User: A tryptophan sits on a helix of my target, an SRPBCC domain-containing protein from an Actinomycetes bacterium, and a nanobody is modelled against it.

The target sequence is MHEVRHVTFTNELRFAKPRGEVFEAFLDTQKWFQVSYGQERLKEVVNERRVGGQIYEDWGDGMGKLYGTIGWWDPPAGFAQTSHQLGGGITLNHRYEFTEEDGETVLRHECSAFGPISEEMADGIRWHGSLETFAEQLSAWIERGEVVPPPEA

The starting nanobody is QVQLVESGGGLVQPGGSLRLSCAASGFTSRIFLMAWFRQAPGKEREGVSWLKGYNGKTTYVDSVKDRFTISRHNANNTVYLQMNMLKPEDTAIYYCAASPFDFLLDELDEFHYWGQGTQVTVSS

The two are predicted to dock like this:
Amino acid sequence: MHEVRHVTFTNELRFAKPRGEVFEAFLDTQKWFQVSYGQERLKEVVNERRVGGQIYEDWGDGMGKLYGTIGWWDPPAGFAQTSHQLGGGITLNHRYEFTEEDGETVLRHECSAFGPISEEMADGIRWHGSLETFAEQLSAWIERGEVVPPPEA
Amino acid sequence: QVQLVESGGGLVQPGGSLRLSCAASGFTSRIFLMAWFRQAPGKEREGVSWLKGYNGKTTYVDSVKDRFTISRHNANNTVYLQMNMLKPEDTAIYYCAASPFDFLLDELDEFHYWGQGTQVTVSS
């Protein structure tokens, strides 16, 4: 069992699109986040779009992987979710806020992870959880409607 | 269909070397964590070595440190385990495992893809 840690980070991305469009495009997770637990089993990523709604991978027949539960839902201003998808007593919290500045949409993301997290896991959580890791995929999808390959190391 | 196929096991004398291979195919996204596990007769399966895709970092269990080397050949999507200075206690079935996420715990229940295993026997 690893020592208990609180890992927090924030990032901010800007898009040359109206807030409502950015919000809706961001919710289409599979277009910019093409990493999944199910791989070829994945039918879709479902977002139930309400307080208490679930976000999960659907593999069919009730099988799948829960990403998290929505604790704040206020489109197009933002939403937040709490996740236990990493197991091991680790809780992830994600908060997404969308604002408009000078004709652009600013997406601010806050993430916190709490639990038995090794230093190595903390590094991985920061890399995989940061929206900047997917900046090219997000820009391609949100601004151009293009799906591009996931990031590589 | 995700598949991991191990090869390279066999019988070797103490002090000898073997190179295990794990060919990975059928992934819809890049595999980010590759690992080798082993299971000796009568024992629980244990982790041996890990290779993280996002930063290339390798880790090893203490008992094989400085004797085993994990590596990846991206052109053919193959992961290797070079095993040198083999000891009788290295005798086990060796398994390749994979996860699309590099920060999974090293417990068995965090890996969803496994190969069939290849036998390594170290004896005189």

How does the nanobody sit?

Model: Structures and effects on binding here are all computed predictions, not measurements. Numbering is sequential along each chain, with no antibody scheme. The tryptophan is target Trp127, on the helix spanning Glu120 to His128. The nanobody's CDR2 meets this helix, CDR1 meets the target loop from Phe33 to Glu40, and CDR3 reaches both. This design is our initial baseline.

User: What does the nanobody do with p.Arg30Tyr + p.Tyr54Lys + p.Glu110Ser, one replacement in each CDR?

Model: It ranks lower, so the baseline stays. Binder Tyr54 lies against target Asp123, Gly124 and Trp127, hydrogen-bonding to the first two, while Arg30 and Glu110 only graze the target. Losing that ring may matter, but the candidate has no reliable pose to check.

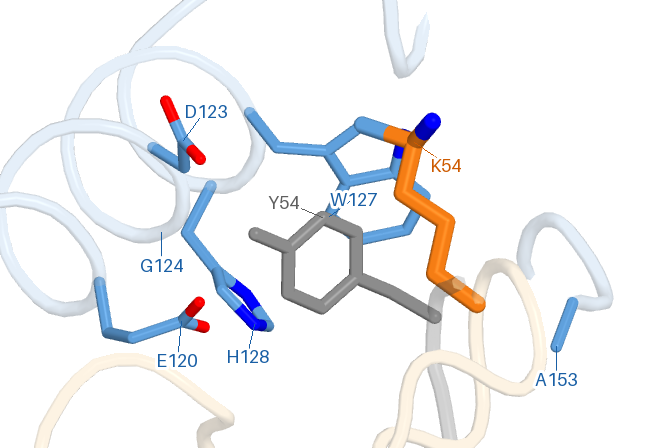
The p.Tyr54Lys replacement near target Asp123, Gly124 and Trp127, with the old side chain gray, the new one orange and target residues blue. Dashes in these pictures mark polar contacts in a single prediction; the text follows the consensus of the predictions, so the two can differ.

User: And p.Arg30Tyr + p.Lys57Tyr?

Model: This candidate is predicted to bind worse and is dropped. Binder Arg30 and Lys57 merely brush target Glu152 and Glu120, and the new pose is uncertain. Removing positive charges near acidic residues could be the cost.

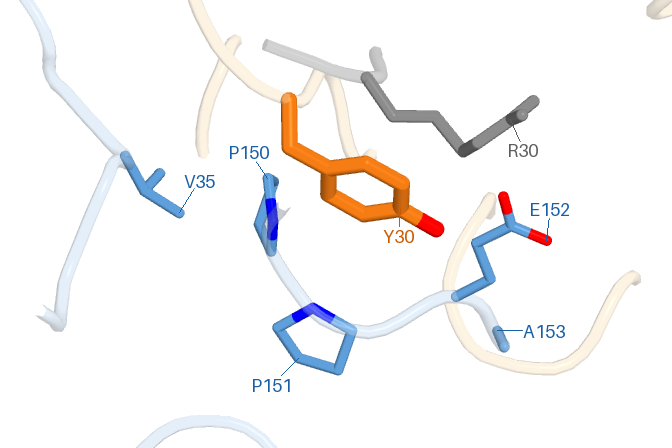
The p.Arg30Tyr replacement near target Val35 and Pro150 to Ala153.

User: What about p.Ser29Phe + p.Lys52Ser, in CDR1 and CDR2?

Model: It ranks far lower, with no dependable pose, and the baseline holds. Binder Ser29 hydrogen-bonds to target Gln39, and Lys52 forms a salt bridge with Glu120. The replacements remove both the hydroxyl and the charge, plausibly loosening two anchors at once.

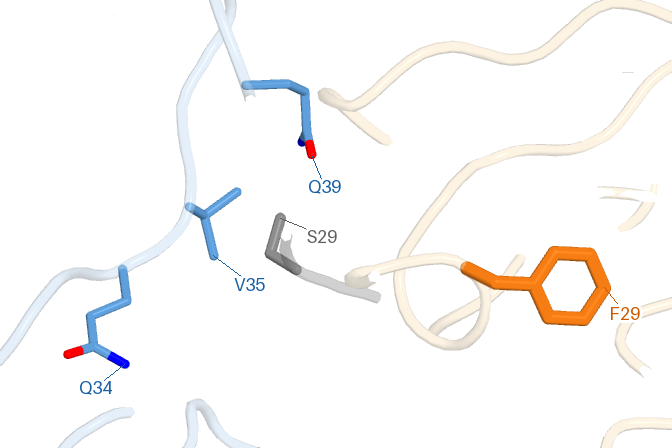
The p.Ser29Phe replacement, overlaid on the earlier pose, near target Gln34, Val35 and Gln39.

User: How does p.Tyr54Arg + p.Thr59Ile fare, both in CDR2?

Model: It ranks higher and becomes the baseline. Binder Arg54 makes a salt bridge with target Asp123, where tyrosine offers a hydrogen bond, and rests against Trp127 and Ala153. Ile59 packs against Glu120, which threonine hardly reaches. Charge pairing and closer packing may both help.

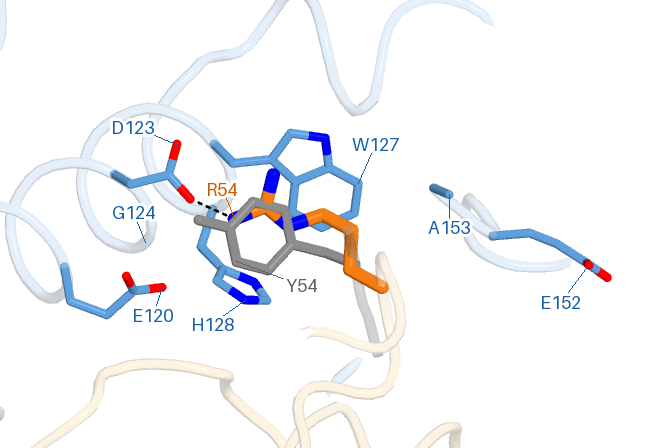
The p.Tyr54Arg replacement near target Asp123, Trp127 and Ala153.

User: From there, what about p.Ser29Phe + p.Ile59Thr?

Model: Predicted binding is far worse, so neither is kept. In the baseline, binder Ser29 hydrogen-bonds to target Gln39 and the Ser36 backbone, and Ile59 leans on Glu120. No trustworthy pose emerges, but a bulky ring seems ill suited to the serine's polar niche.

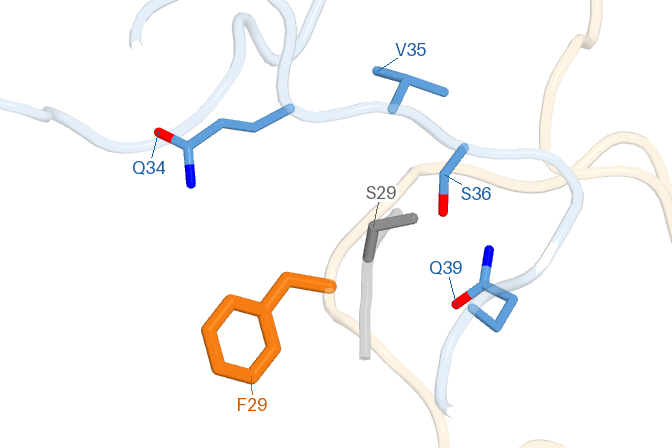
The p.Ser29Phe replacement, overlaid on the earlier pose, near target Val35, Ser36 and Gln39.

User: And p.Ser29Phe + p.Lys52Arg?

Model: That ranks lower and is set aside. Binder Arg52 keeps lysine's salt bridge to target Asp123, but trades the one to Glu120 for a backbone hydrogen bond. Phe29 finds no stable contact, and Val2, Phe27 and Thr28 each lose a contact with target Gln39, suggesting that CDR1 is unsettled.

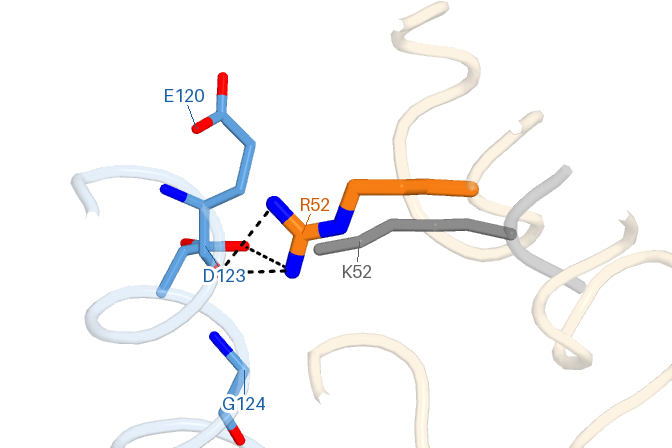
The p.Lys52Arg replacement near target Glu120, Asp123 and Gly124.

User: What happens with p.Thr28Asn + p.Ser29Gly + p.Ile31Thr, all in CDR1?

Model: The candidate ranks far lower, leaving the baseline in place. Binder Thr28 and Ser29 share hydrogen bonds to target Ser36, Gln39 and Glu40, while Ile31 is peripheral. The new pose is unresolved, though glycine's missing hydroxyl and added flexibility could weaken this network.

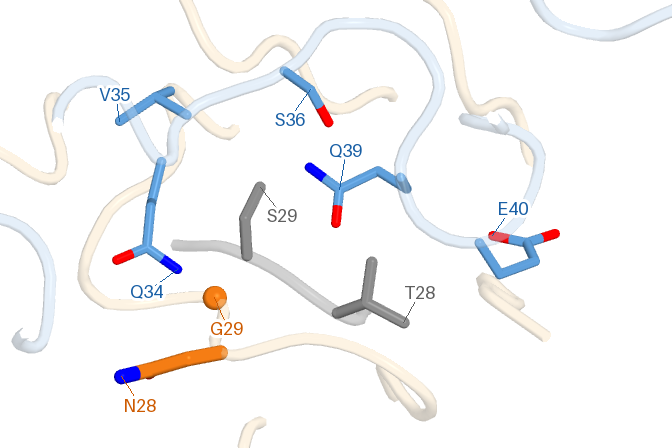
The p.Thr28Asn + p.Ser29Gly replacements, overlaid on the earlier pose, near target Ser36, Gln39 and Glu40.

User: And p.Gly26Gln + p.Arg30Met, in the same loop?

Model: It is predicted to bind worse and is not adopted. Binder Gly26 skims target Glu40, and Gln26 makes no lasting contact. Met30 packs against Val35 and Pro150 but gives up arginine's hydrogen bond to the Glu152 backbone. Binder Val2 and Phe27 also lose contacts at Gln39 or Glu40, which may outweigh the new packing.

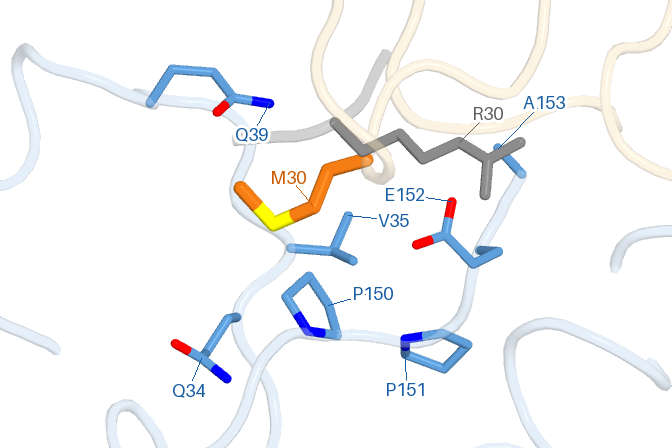
The p.Arg30Met replacement near target Val35, Pro150 and Glu152.

User: How about p.Arg54Glu + p.Leu104Asn + p.Glu107Tyr, across CDR2 and CDR3?

Model: It ranks far lower and is discarded. Binder Arg54 pairs with target Asp123, so glutamate there would probably be repelled. Leu104's packing on Glu120 is also at stake, whereas Glu107 scarcely meets the target. Without a credible pose, the cause remains an inference.

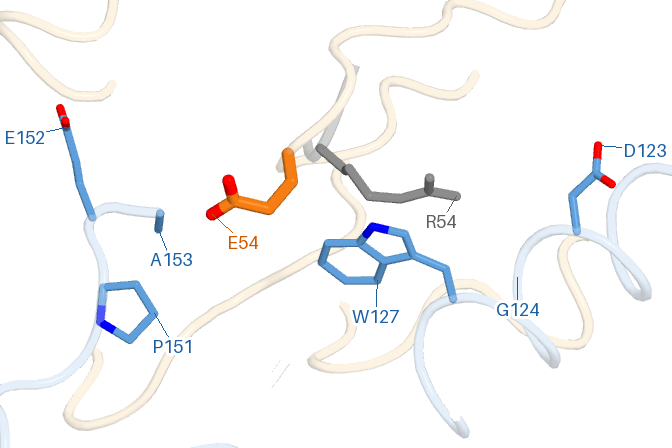
The p.Arg54Glu replacement near target Asp123, Trp127 and Glu152.

User: What of p.Thr28Leu + p.Lys52Tyr + p.Phe101Ile?

Model: These are predicted to bind far worse together, with no settled pose, so the baseline stands. Binder Thr28 hydrogen-bonds to the target loop, Lys52 bridges Glu120 and Asp123, and Phe101 nestles among Phe33, Val35, Tyr37 and His128. A hydroxyl, a charge and an aromatic ring all go, and any could matter.

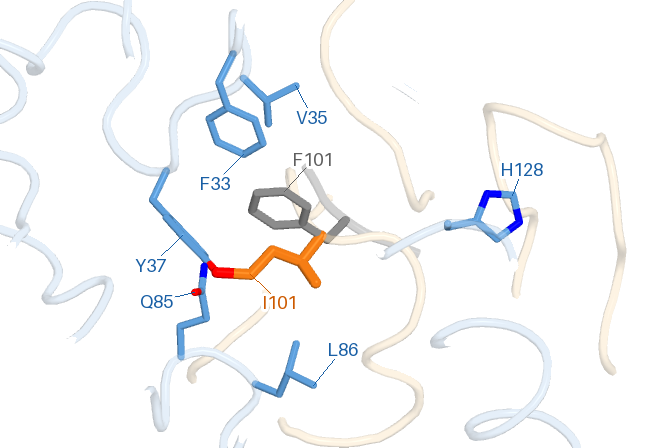
The p.Phe101Ile replacement near target Phe33, Val35, Tyr37 and His128.

User: And p.Phe32Tyr + p.Arg54His, in CDR1 and CDR2?

Model: This pair ranks higher and is carried forward. Binder Tyr32 retains phenylalanine's packing against target Val35, Trp127 and His128, and adds a hydrogen bond to the Pro151 backbone. His54 stays against Trp127 and hydrogen-bonds to Asp123 in place of the salt bridge. A full positive charge therefore seems unnecessary there, although the two contributions cannot be separated.

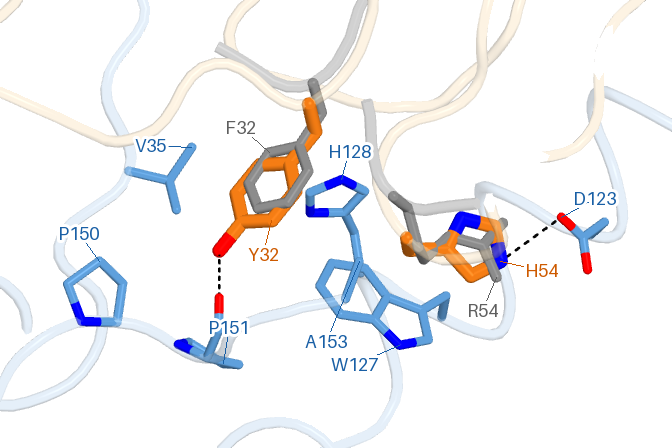
The p.Phe32Tyr + p.Arg54His replacements near target Val35, Asp123, Trp127 and Pro151.

User: What does p.Asn55Arg + p.Phe101Tyr do to that baseline?

Model: It ranks far lower and is dropped. Binder Asn55 lightly touches target Asp123, and Arg55 finds no regular partner. Tyr101 keeps most of phenylalanine's neighbours, while His54 switches its hydrogen bond from Asp123 to Trp127. These modest changes do not readily explain so large a fall.

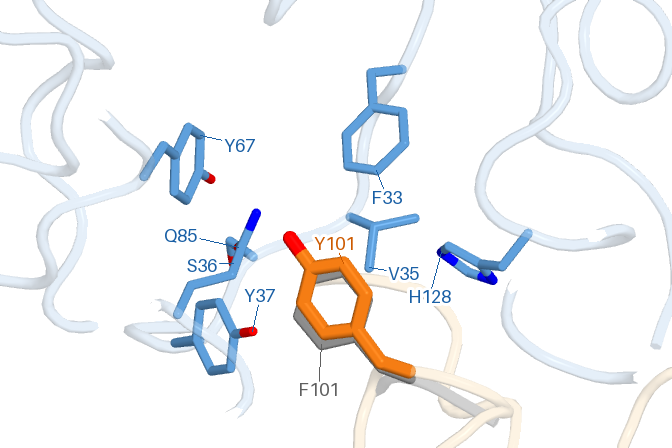
The p.Phe101Tyr replacement near target Phe33, Val35, Tyr37 and His128.

User: And p.Ser29Asn + p.Ile31Leu + p.Phe101Trp?

Model: The prediction is for far worse binding, so the baseline remains. Binder Trp101 gains a hydrogen bond to target Tyr37, and Leu31 reaches Trp127, Pro151 and Glu152. However, Asn29 abandons serine's bonds to Gln39 for contact with Pro150, and Tyr32 loses Val35 and Trp127. The new contacts appear to come at the expense of CDR1's original seating.

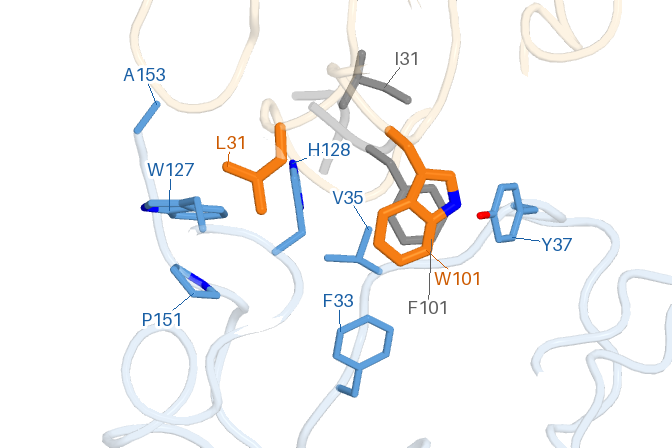
The p.Phe101Trp + p.Ile31Leu replacements near target Val35, Tyr37, Trp127 and Pro151.

User: How does p.Tyr32Pro + p.His54Tyr compare?

Model: It ranks far lower and is not kept. Binder Pro32 holds none of tyrosine's contacts with target Val35, Trp127, His128 or Pro151, probably because it lacks the reach and constrains the backbone. Tyr54 packs along the helix but lacks histidine's hydrogen bond to Asp123.

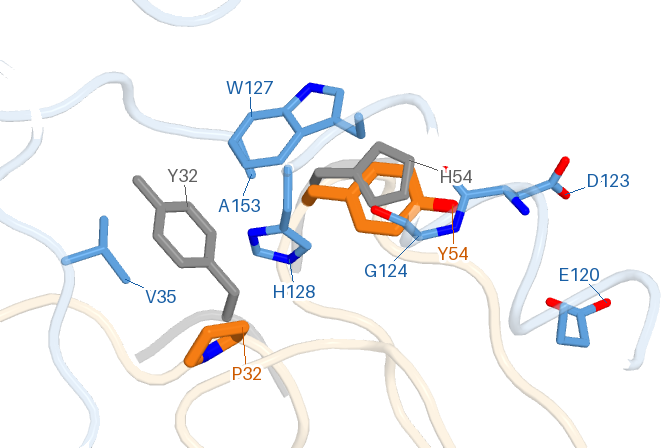
The p.His54Tyr + p.Tyr32Pro replacements near target Val35, Asp123, Trp127 and His128.

User: What about p.His54Tyr + p.Asp102Phe?

Model: This is predicted to bind far worse, and the baseline is unchanged. Here binder Tyr54 preserves histidine's contacts with target Asp123 and Trp127. In CDR3, Phe102 packs against Asp123, Gly124 and His128 but loses the backbone hydrogen bond that Asp102 makes to His128. That loss is a plausible cause, though it is not isolated.

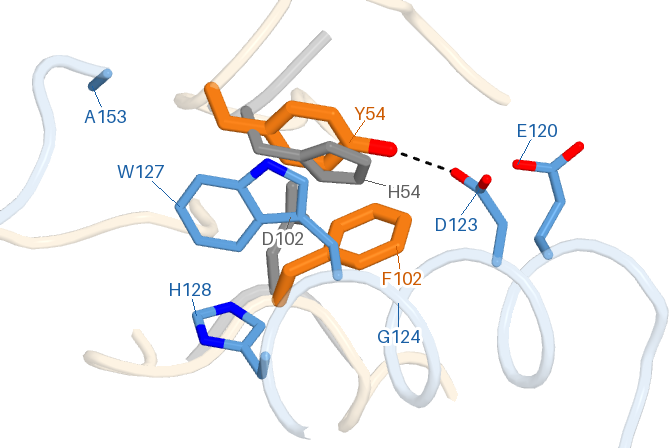
The p.His54Tyr + p.Asp102Phe replacements near target Asp123, Gly124, Trp127 and His128.

User: And p.Arg30Gln + p.Phe103Ile + p.Tyr113Gly, in CDR1 and CDR3?

Model: The candidate ranks higher and takes over as the baseline. Binder Ile103 keeps phenylalanine's contacts with target Leu86, Gly124, Ile125 and His128 and adds Met121, suggesting that a branched chain fits this largely hydrophobic patch. Gln30 leaves Glu152 for Pro150 and forms a backbone-to-backbone hydrogen bond with Gln34, while Ser29 gains contacts with Val35 and Ser36. Gly113 gives up tyrosine's contacts with Tyr37 and Gln39, a loss the combination tolerates.

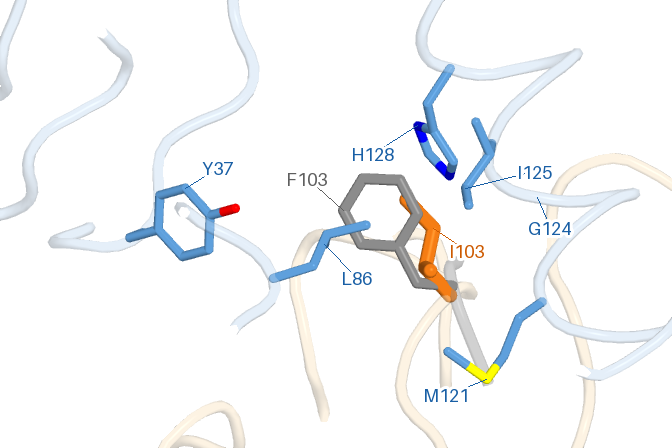
The p.Phe103Ile replacement near target Leu86, Met121, Ile125 and His128.

User: What follows from p.Tyr32Phe + p.Ile59Asn?

Model: It ranks far lower, so both are left out. Binder Phe32 still touches target Val35 and His128, but loses Trp127, Ala153 and the hydrogen bond to Pro151. Asn59 hardly reaches Glu120, where isoleucine packs. Both positions thus give up contacts, and either loss could contribute.

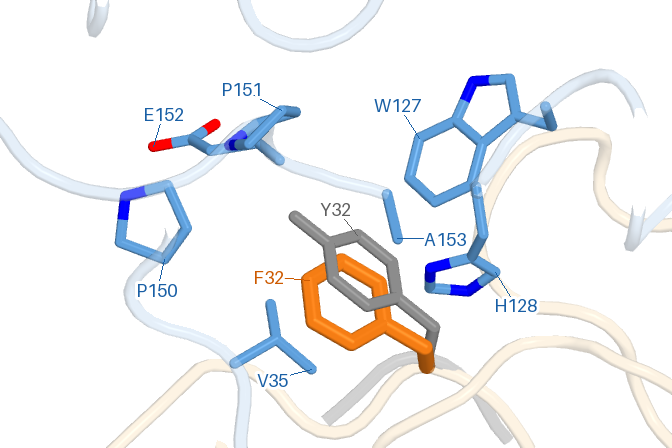
The p.Tyr32Phe replacement near target Val35, Trp127, His128 and Pro151.

User: And p.Ser29Phe + p.Ile103Phe?

Model: It is predicted to bind far worse and is not adopted. The pose shifts, and binder Phe29 keeps none of serine's contacts with target Val35, Ser36 and Gln39. Phe103 loses Met121 and Ile125. Earlier baselines accommodate Phe103, so disruption of CDR1 seems the likelier main cause.

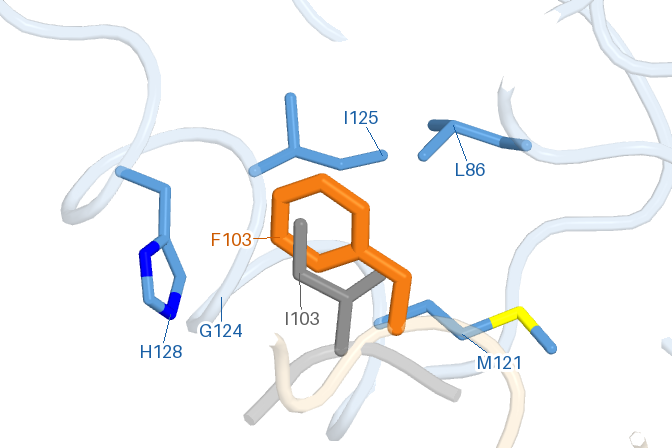
The p.Ile103Phe replacement near target Leu86, Met121, Ile125 and His128.

User: Which design comes out best overall?

Model: The current baseline, carrying p.Arg30Gln + p.Phe32Tyr + p.Tyr54His + p.Thr59Ile + p.Phe103Ile + p.Tyr113Gly. It ranks far higher than the start, and its interface is predicted with confidence.

Its sequence is QVQLVESGGGLVQPGGSLRLSCAASGFTSQIYLMAWFRQAPGKEREGVSWLKGHNGKTIYVDSVKDRFTISRHNANNTVYLQMNMLKPEDTAIYYCAASPFDILLDELDEFHGWGQGTQVTVSS

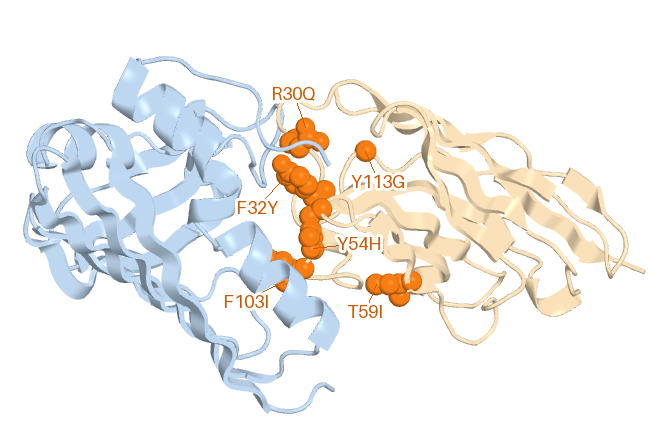
The whole final complex, with the target pale blue, the binder pale orange and side chains that differ from the start as orange spheres.

User: So what does this target want from a binder?

Model: Every candidate combines replacements, so single-position preferences are inferences. At the target loop around Ser36, Gln39 and Glu40, the predictions favor small hydroxyl-bearing residues, binder Thr28 and Ser29. Beside them, Tyr32 packs on Val35 and Trp127 while hydrogen-bonding to the target's tail.

Along the helix, they favor Lys52 between acidic Glu120 and Asp123, histidine or arginine at binder position 54 to engage Asp123 and Trp127, and Ile59 against Glu120. In CDR3, they favor Phe101 among target Phe33, Val35 and Tyr37, Asp102 hydrogen-bonded to His128, and branched, hydrophobic Ile103 against Leu86, Met121 and Ile125.

The predictions argue against replacing binder Ser29 or Phe101, putting proline at 32 or an acid at 54, and trading established hydrogen bonds for extra bulk.